Mutants of a minibinder against the Clp protease proteolytic subunit

The target was the ATP-dependent Clp protease proteolytic subunit from Enterobacterales: MRRKLIILSSALGLAMALPATADVSSVRKIGLKNNNIETAKILYVGDITAKGSTELISSIDEINANYPNLKKLYLYINSYGGSMENGYMAYEAIKSAPVPITTVNIAMVASAASLLYCAGAERYATPSAHFILHPAAASNIQKDYLKPNEIARLQQDVKNSNAFFRYVYQQCTRYSADEIDNMLSREDGRQYIDTPTALDKRLATGQAAGMVNADVSYYILSKDN

The starting design was a 63-residue minibinder: MIRIRFRANGHEWTLTILREERYPDHYRFVVRLTRDDGRSEEYFVRVRRREALMEAARLVARQ

The site centred on a target strand running from Ala22 to Lys29, with Ile30 just beyond it. Nearby lay the target's helical residues Glu55 and Glu62, and Tyr219 on another strand. All structures and binding changes described here were computed, not measured in the lab.

The binder's fourth strand paired with the target strand through backbone hydrogen bonds from Glu42, Phe44 and Arg46. Binder residues Arg46, Arg48 and Arg49 formed salt bridges with target Glu62, Glu55 and Asp23, respectively, and the binder's helix covered target Val24, Val27 and Tyr219.

L18E/Y27T appeared to have no effect on predicted binding relative to the starting design, which remained the running best. These positions, on the binder's second and third strands, had no lasting contact with the target before or after. The binder shifted and its Arg48 gained contacts with target Val24, Ser25 and Tyr219, to no evident benefit.

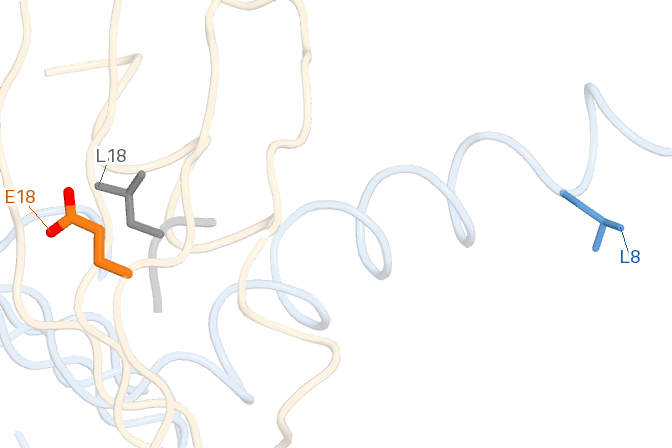
L18E is shown near target Leu8, with the old side chain in gray, the new one in orange and the target in blue. Here and below, any dashes link polar atoms that lie close in one sampled model; the discussion ignores those that don't recur across predictions.

The binder with E21W/R46L was predicted to match the running best. Position 21, on the second strand, stayed out of the interface. Leu46 kept the backbone pairing with target Ser25 and Ser26 and rested against Ser25, but gave up the salt bridge to Glu62. The binder moved, and its Gln63 lost a hydrogen bond to target Tyr219. The salt bridge seemed dispensable in this setting.

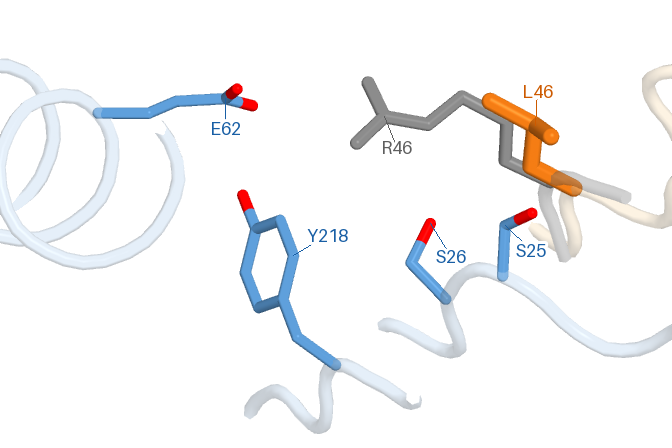
R46L is shown with target Ser25, Ser26, Glu62 and Tyr218.

The E21T mutant, modelled in complex with the target, was seemingly no different as a binder. The pose changed, but neither glutamate nor threonine engaged the target consistently from this position, which probably explains the indifference.

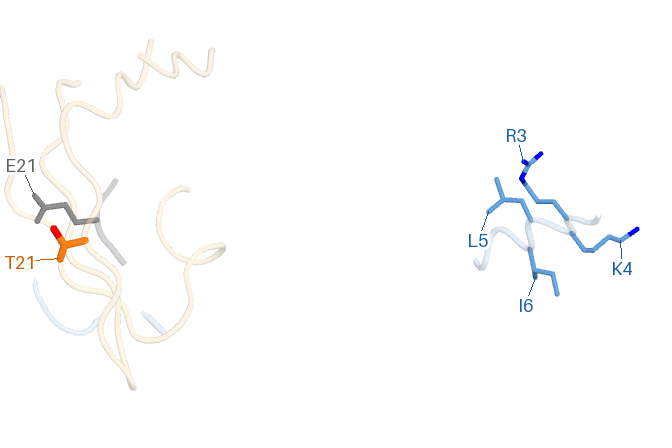
E21T is shown with target Arg3, Lys4, Leu5 and Ile6.

Mutant E51A, assessed against the target, gave no real change in computed affinity. This helix position made no persistent contact with either side chain. As the binder resettled, its Arg48 picked up contacts with target Val24, Ser25 and Tyr219, while its Val60 left target Val27.

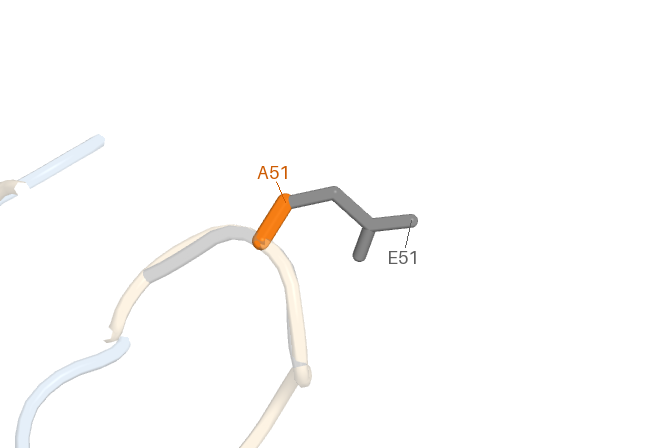
E51A is shown with the old binder overlaid on the new pose and no target residue near enough to draw.

Grafting A56G onto the running best left its predicted grip on the target about the same. Ala56, in the helix, had rested its methyl group on target Val24, whereas glycine only grazed Val24 and Val27 in a shifted pose. That small hydrophobic contact apparently contributed little.

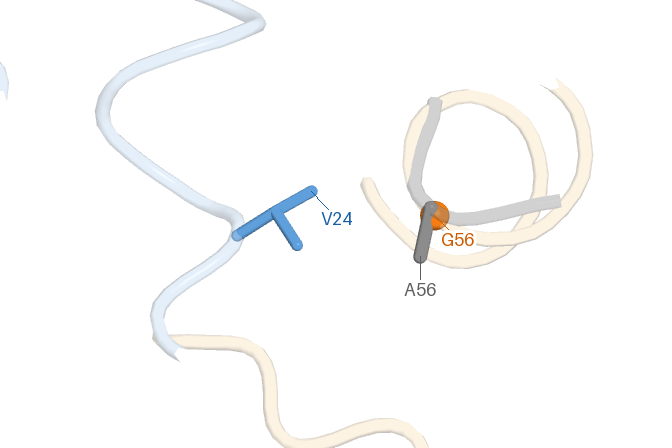
A56G is shown beside target Val24, with the old binder overlaid on the new pose.

F44D appeared to improve predicted binding, and this mutant became the running best. On the pairing strand, Phe44 had lain against target Arg28 and Ile30. Aspartate kept the backbone hydrogen bond to Arg28 and the contact with Ile30, but no longer packed against Arg28. A small polar side chain may suit this spot beside a charged residue better than an aromatic ring, although no salt bridge was seen.

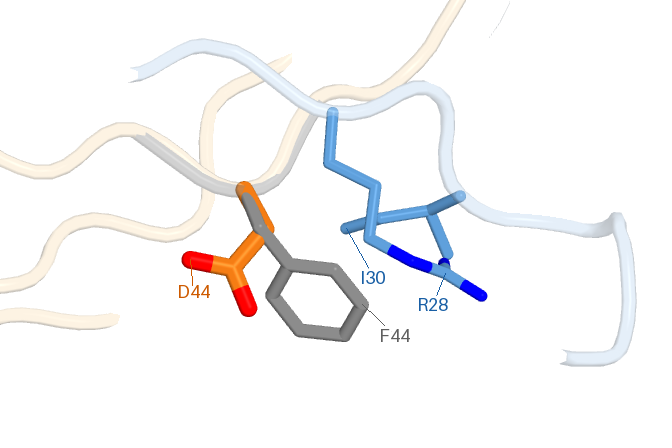
F44D is shown with target Arg28 and Ile30, with the old binder overlaid on the new pose.

The binder with R46N/E55I was expected to perform much like the running best. Asn46 preserved the hydrogen bonds to target Ser25 and Ser26 but lost the salt bridge to Glu62. In the helix, the binder's own Glu55 had touched target Ala20 and Thr21, and isoleucine touched Ala20 and Val24 instead. Neither mutation was kept.

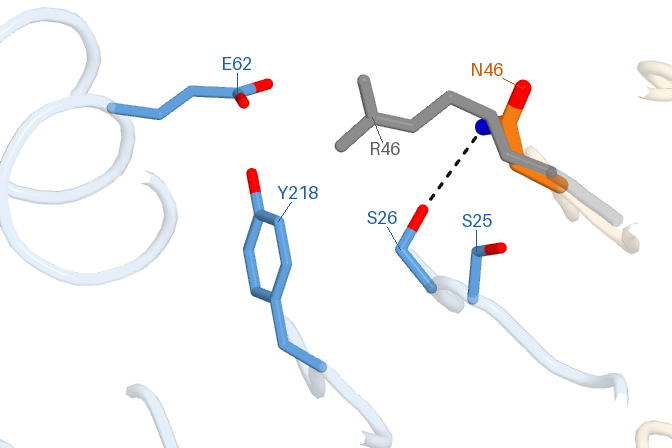
R46N is shown with target Ser25, Ser26, Glu62 and Tyr218.

The Y43E/R46I mutant, modelled with the target, was seemingly a weaker binder. On the pairing strand, Glu43 still met target Val27 and Lys29 and added a hydrogen bond to the Lys29 backbone. Ile46 held the backbone pairing but lost the bridge to target Glu62, and binder Gln63 lost its bond to target Tyr219. Since losing that bridge had been tolerated before, removing the aromatic ring over Val27 may have been the cost, though the mutations were not separated.

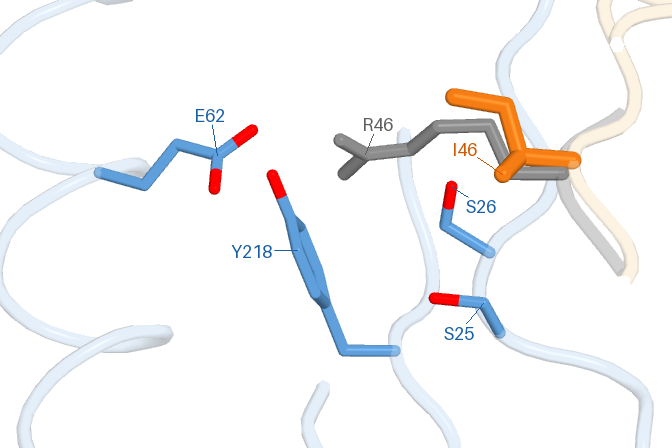
R46I is shown with target Ser25, Ser26, Glu62 and Tyr218.

Mutant Y43F/R49E showed essentially no change in computed affinity. Phenylalanine covered target Val27 and Lys29 as tyrosine had, suggesting that the hydroxyl was unnecessary. In the loop after the pairing strand, Glu49 lost arginine's salt bridge to target Asp23 and scarcely reached that residue. The contacts do not explain why this charge reversal was tolerated.

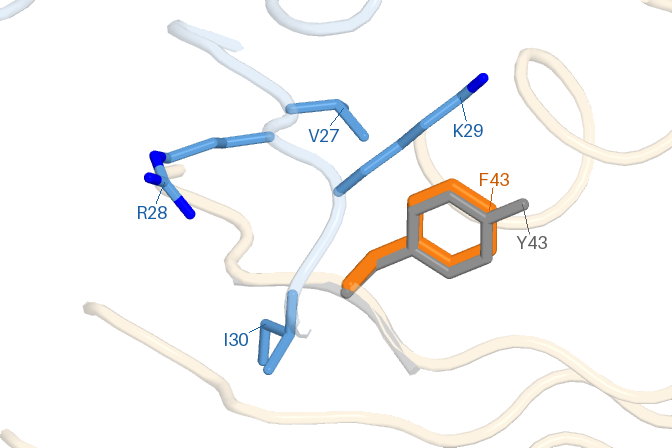
Y43F is shown with target Val27, Arg28, Lys29 and Ile30.

Grafting Y43F/R48E onto the running best greatly improved its predicted grip, and both mutations were carried forward. Phe43 kept the contacts of tyrosine. In the loop, Arg48 had bonded to the backbone of target Ala22, Asp23 and Val24 and bridged to target Glu55. Glu48 gave all of this up and lay against Val24, close to the like charges of target Asp23 and Glu55. Binder Arg46 also lost its backbone bond to target Ser25. Lost bonds and neighbouring negative charges would normally be unfavorable, so the contacts do not account for the gain.

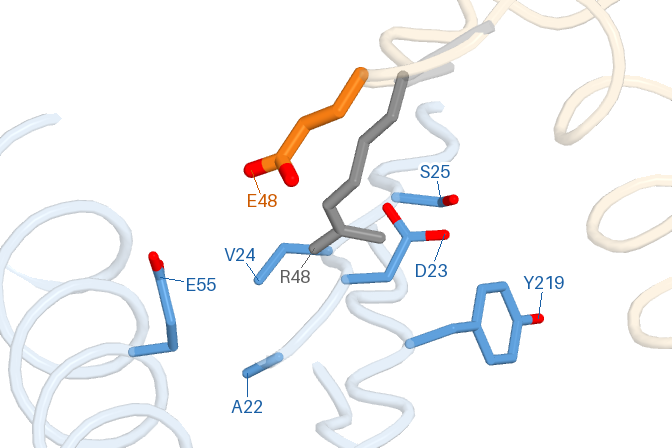
R48E is shown with target Ala22 to Ser25, Glu55 and Tyr219.

E42D/E48R appeared to impair predicted binding. Asp42, on the pairing strand, held target Ile30 just as the longer glutamate had. The restored Arg48 recovered its backbone bonds and its bridge to target Glu55 as the pose shifted. This again suggested that glutamate suited position 48 better despite arginine's richer contacts, although each comparison included a second mutation.

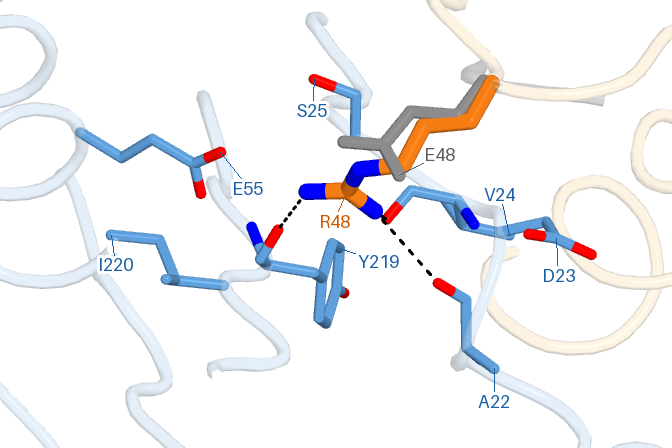
E48R is shown with target Ala22 to Ser25, Glu55, Tyr219 and Ile220, with the old binder overlaid on the new pose.

The binder with D44W was predicted to underperform the running best. Tryptophan retained the backbone bond to target Arg28 and added packing against Arg28 and Ile30, much like the original phenylalanine. Both aromatic residues had now fared worse than aspartate, implying that bulky hydrophobic cover was unwelcome here.

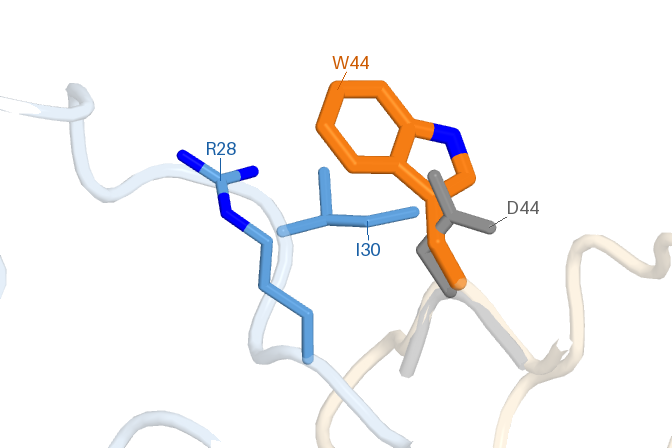
D44W is shown with target Arg28 and Ile30.

The F43Y/D44N mutant, modelled on the target, seemed to bind about as well as the running best and was not kept. Tyr43 touched target Arg28 as well as Val27 and Lys29. Asn44 kept the backbone bond to Arg28 and leaned on target Ile30, which binder Val30 no longer contacted. Asparagine resembles aspartate without the charge, so small size and polarity may have mattered more than charge at position 44.

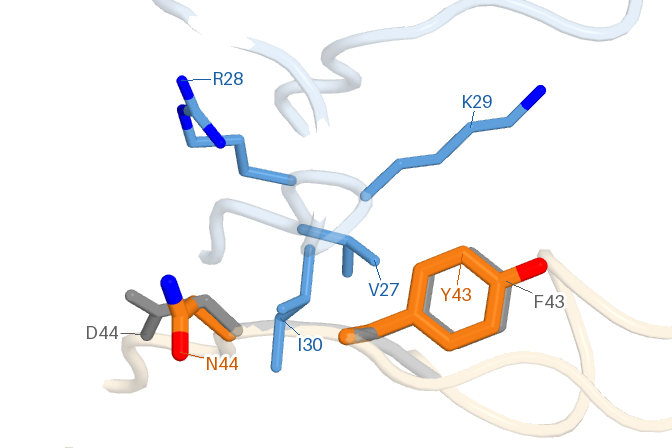
F43Y/D44N is shown with target Val27, Arg28, Lys29 and Ile30.

Mutant R46E/E55R, assessed against the target, showed a large loss in computed affinity. Glu46 kept the backbone bond to target Ser26 but could not bridge to Glu62. Binder Arg55 replaced a like-charge approach to target Asp23 with a salt bridge and reached target Leu221, both normally favorable. An acid near target Glu62 may have been worse than the neutral residues tried at position 46, but either mutation could have been responsible.

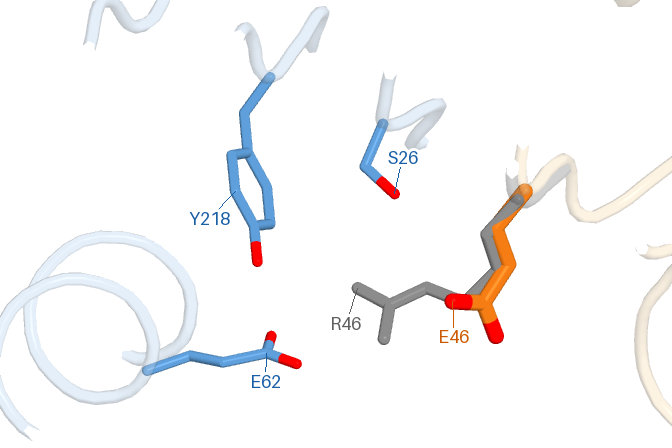
R46E is shown with target Ser26, Glu62 and Tyr218.

Grafting E41Q/F43Y onto the running best tightened its predicted grip, and this mutant took its place. On the pairing strand, Gln41 stayed against target Lys29 but traded glutamate's salt bridge with it for a hydrogen bond to the backbone of target Ile30. Tyr43 again added contact with target Arg28. The new bond may have secured this end of the strand, though E41Q was never tested alone.

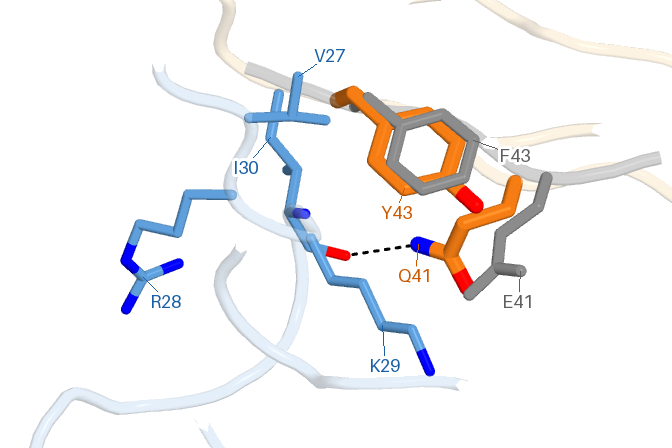
E41Q/F43Y is shown with target Val27, Arg28, Lys29 and Ile30.

R49Q appeared to impair predicted binding severely. Arg49 had packed against target Asp23 and formed a salt bridge with it, whereas glutamine only brushed it. The binder shifted, regaining backbone bonds to target Asp23 and Ser25, while its Glu48 came off target Val24. R49E had been tolerated alongside Y43F while Arg48 was present, so Arg49 may have become important once its neighbour was acidic.

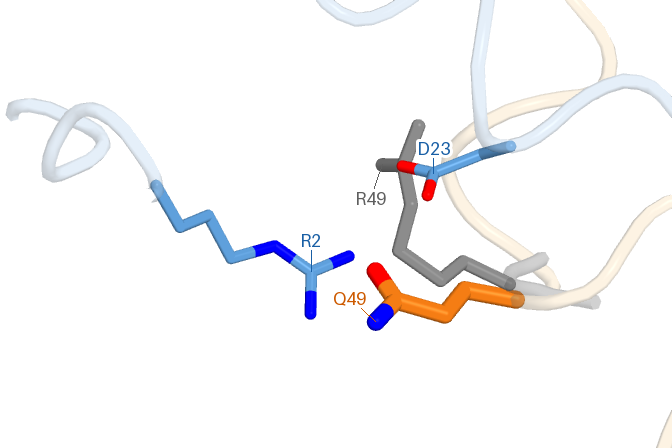
R49Q is shown with target Arg2 and Asp23, with the old binder overlaid on the new pose.

The binder with E48I/R49N was predicted to fall short of the running best. Ile48 removed the like-charge pairings but made only glancing contact with target Ala22 and Asp23, and Asn49 had no stable partner. The loop had largely let go of the target, and the missing bridge to Asp23 was again a plausible cause.

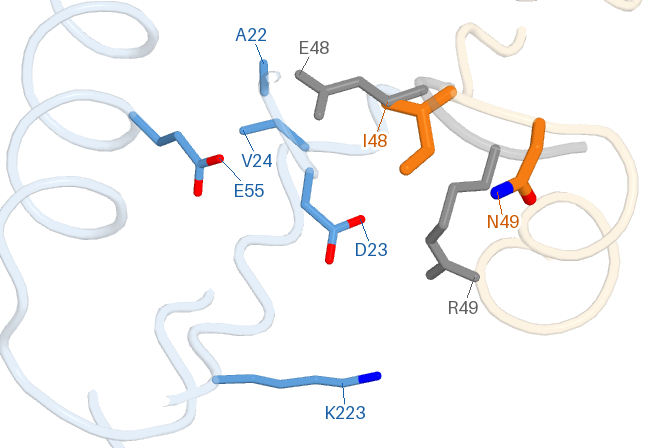
E48I/R49N is shown with target Ala22, Asp23, Val24, Glu55 and Lys223.

The A56V mutant, modelled in the complex, was seemingly neither a stronger nor a weaker binder and was not kept. In the running best, Ala56 only skimmed target Ser25, Val27 and Tyr219, and the larger valine settled against the latter two. Binder Gln63 gained a bond to Tyr219 but left target Asn213, and binder Tyr43 left target Arg28. As with glycine earlier, size at this helix position seemed to matter little.

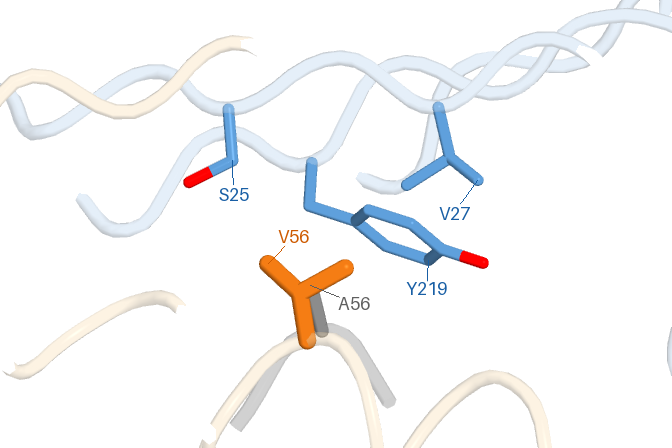
A56V is shown with target Ser25, Val27 and Tyr219.

The best design overall carried E41Q/F44D/R48E relative to the start: MIRIRFRANGHEWTLTILREERYPDHYRFVVRLTRDDGRSQEYDVRVERREALMEAARLVARQ

It was predicted to bind far better than the starting design, and its interface was modelled with confidence.

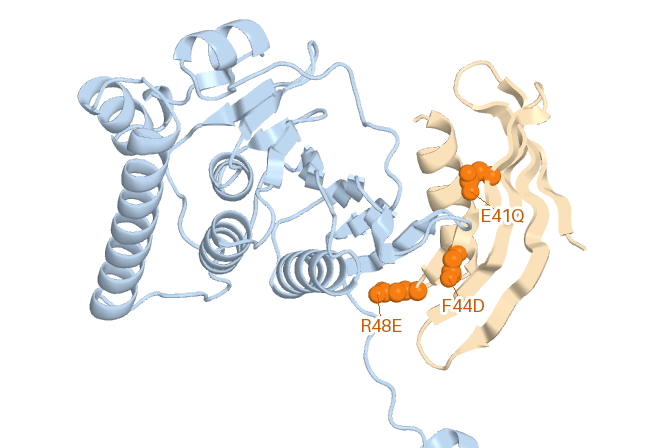
The whole final complex is shown with the target in pale blue, the binder in pale orange and the side chains that differ from the start as orange spheres.

The predictions favored a binder strand paired with target Ile30, Arg28 and Ser26 through the backbone of binder positions 42, 44 and 46. Along it, they favored an aromatic residue at 43 over target Val27 and Lys29, and a small polar residue at 44. Glutamine at 41, reaching the target backbone, was favored together with Tyr43. Arginine at 46 bridged to target Glu62, though leucine and asparagine were tolerated in double mutants. Hydrophobic side chains at binder positions 30, 45, 59 and 60 covered target Ile30, Val27 and Tyr219, but were never varied.

In the binder's loop, the predictions favored glutamate at 48 together with an arginine at 49 that bridged to target Asp23. They disfavored removing that arginine once Glu48 was in place, putting a bulky aromatic at 44, and the combinations Y43E/R46I and R46E/E55R. Extra contacts alone were a poor guide to predicted binding.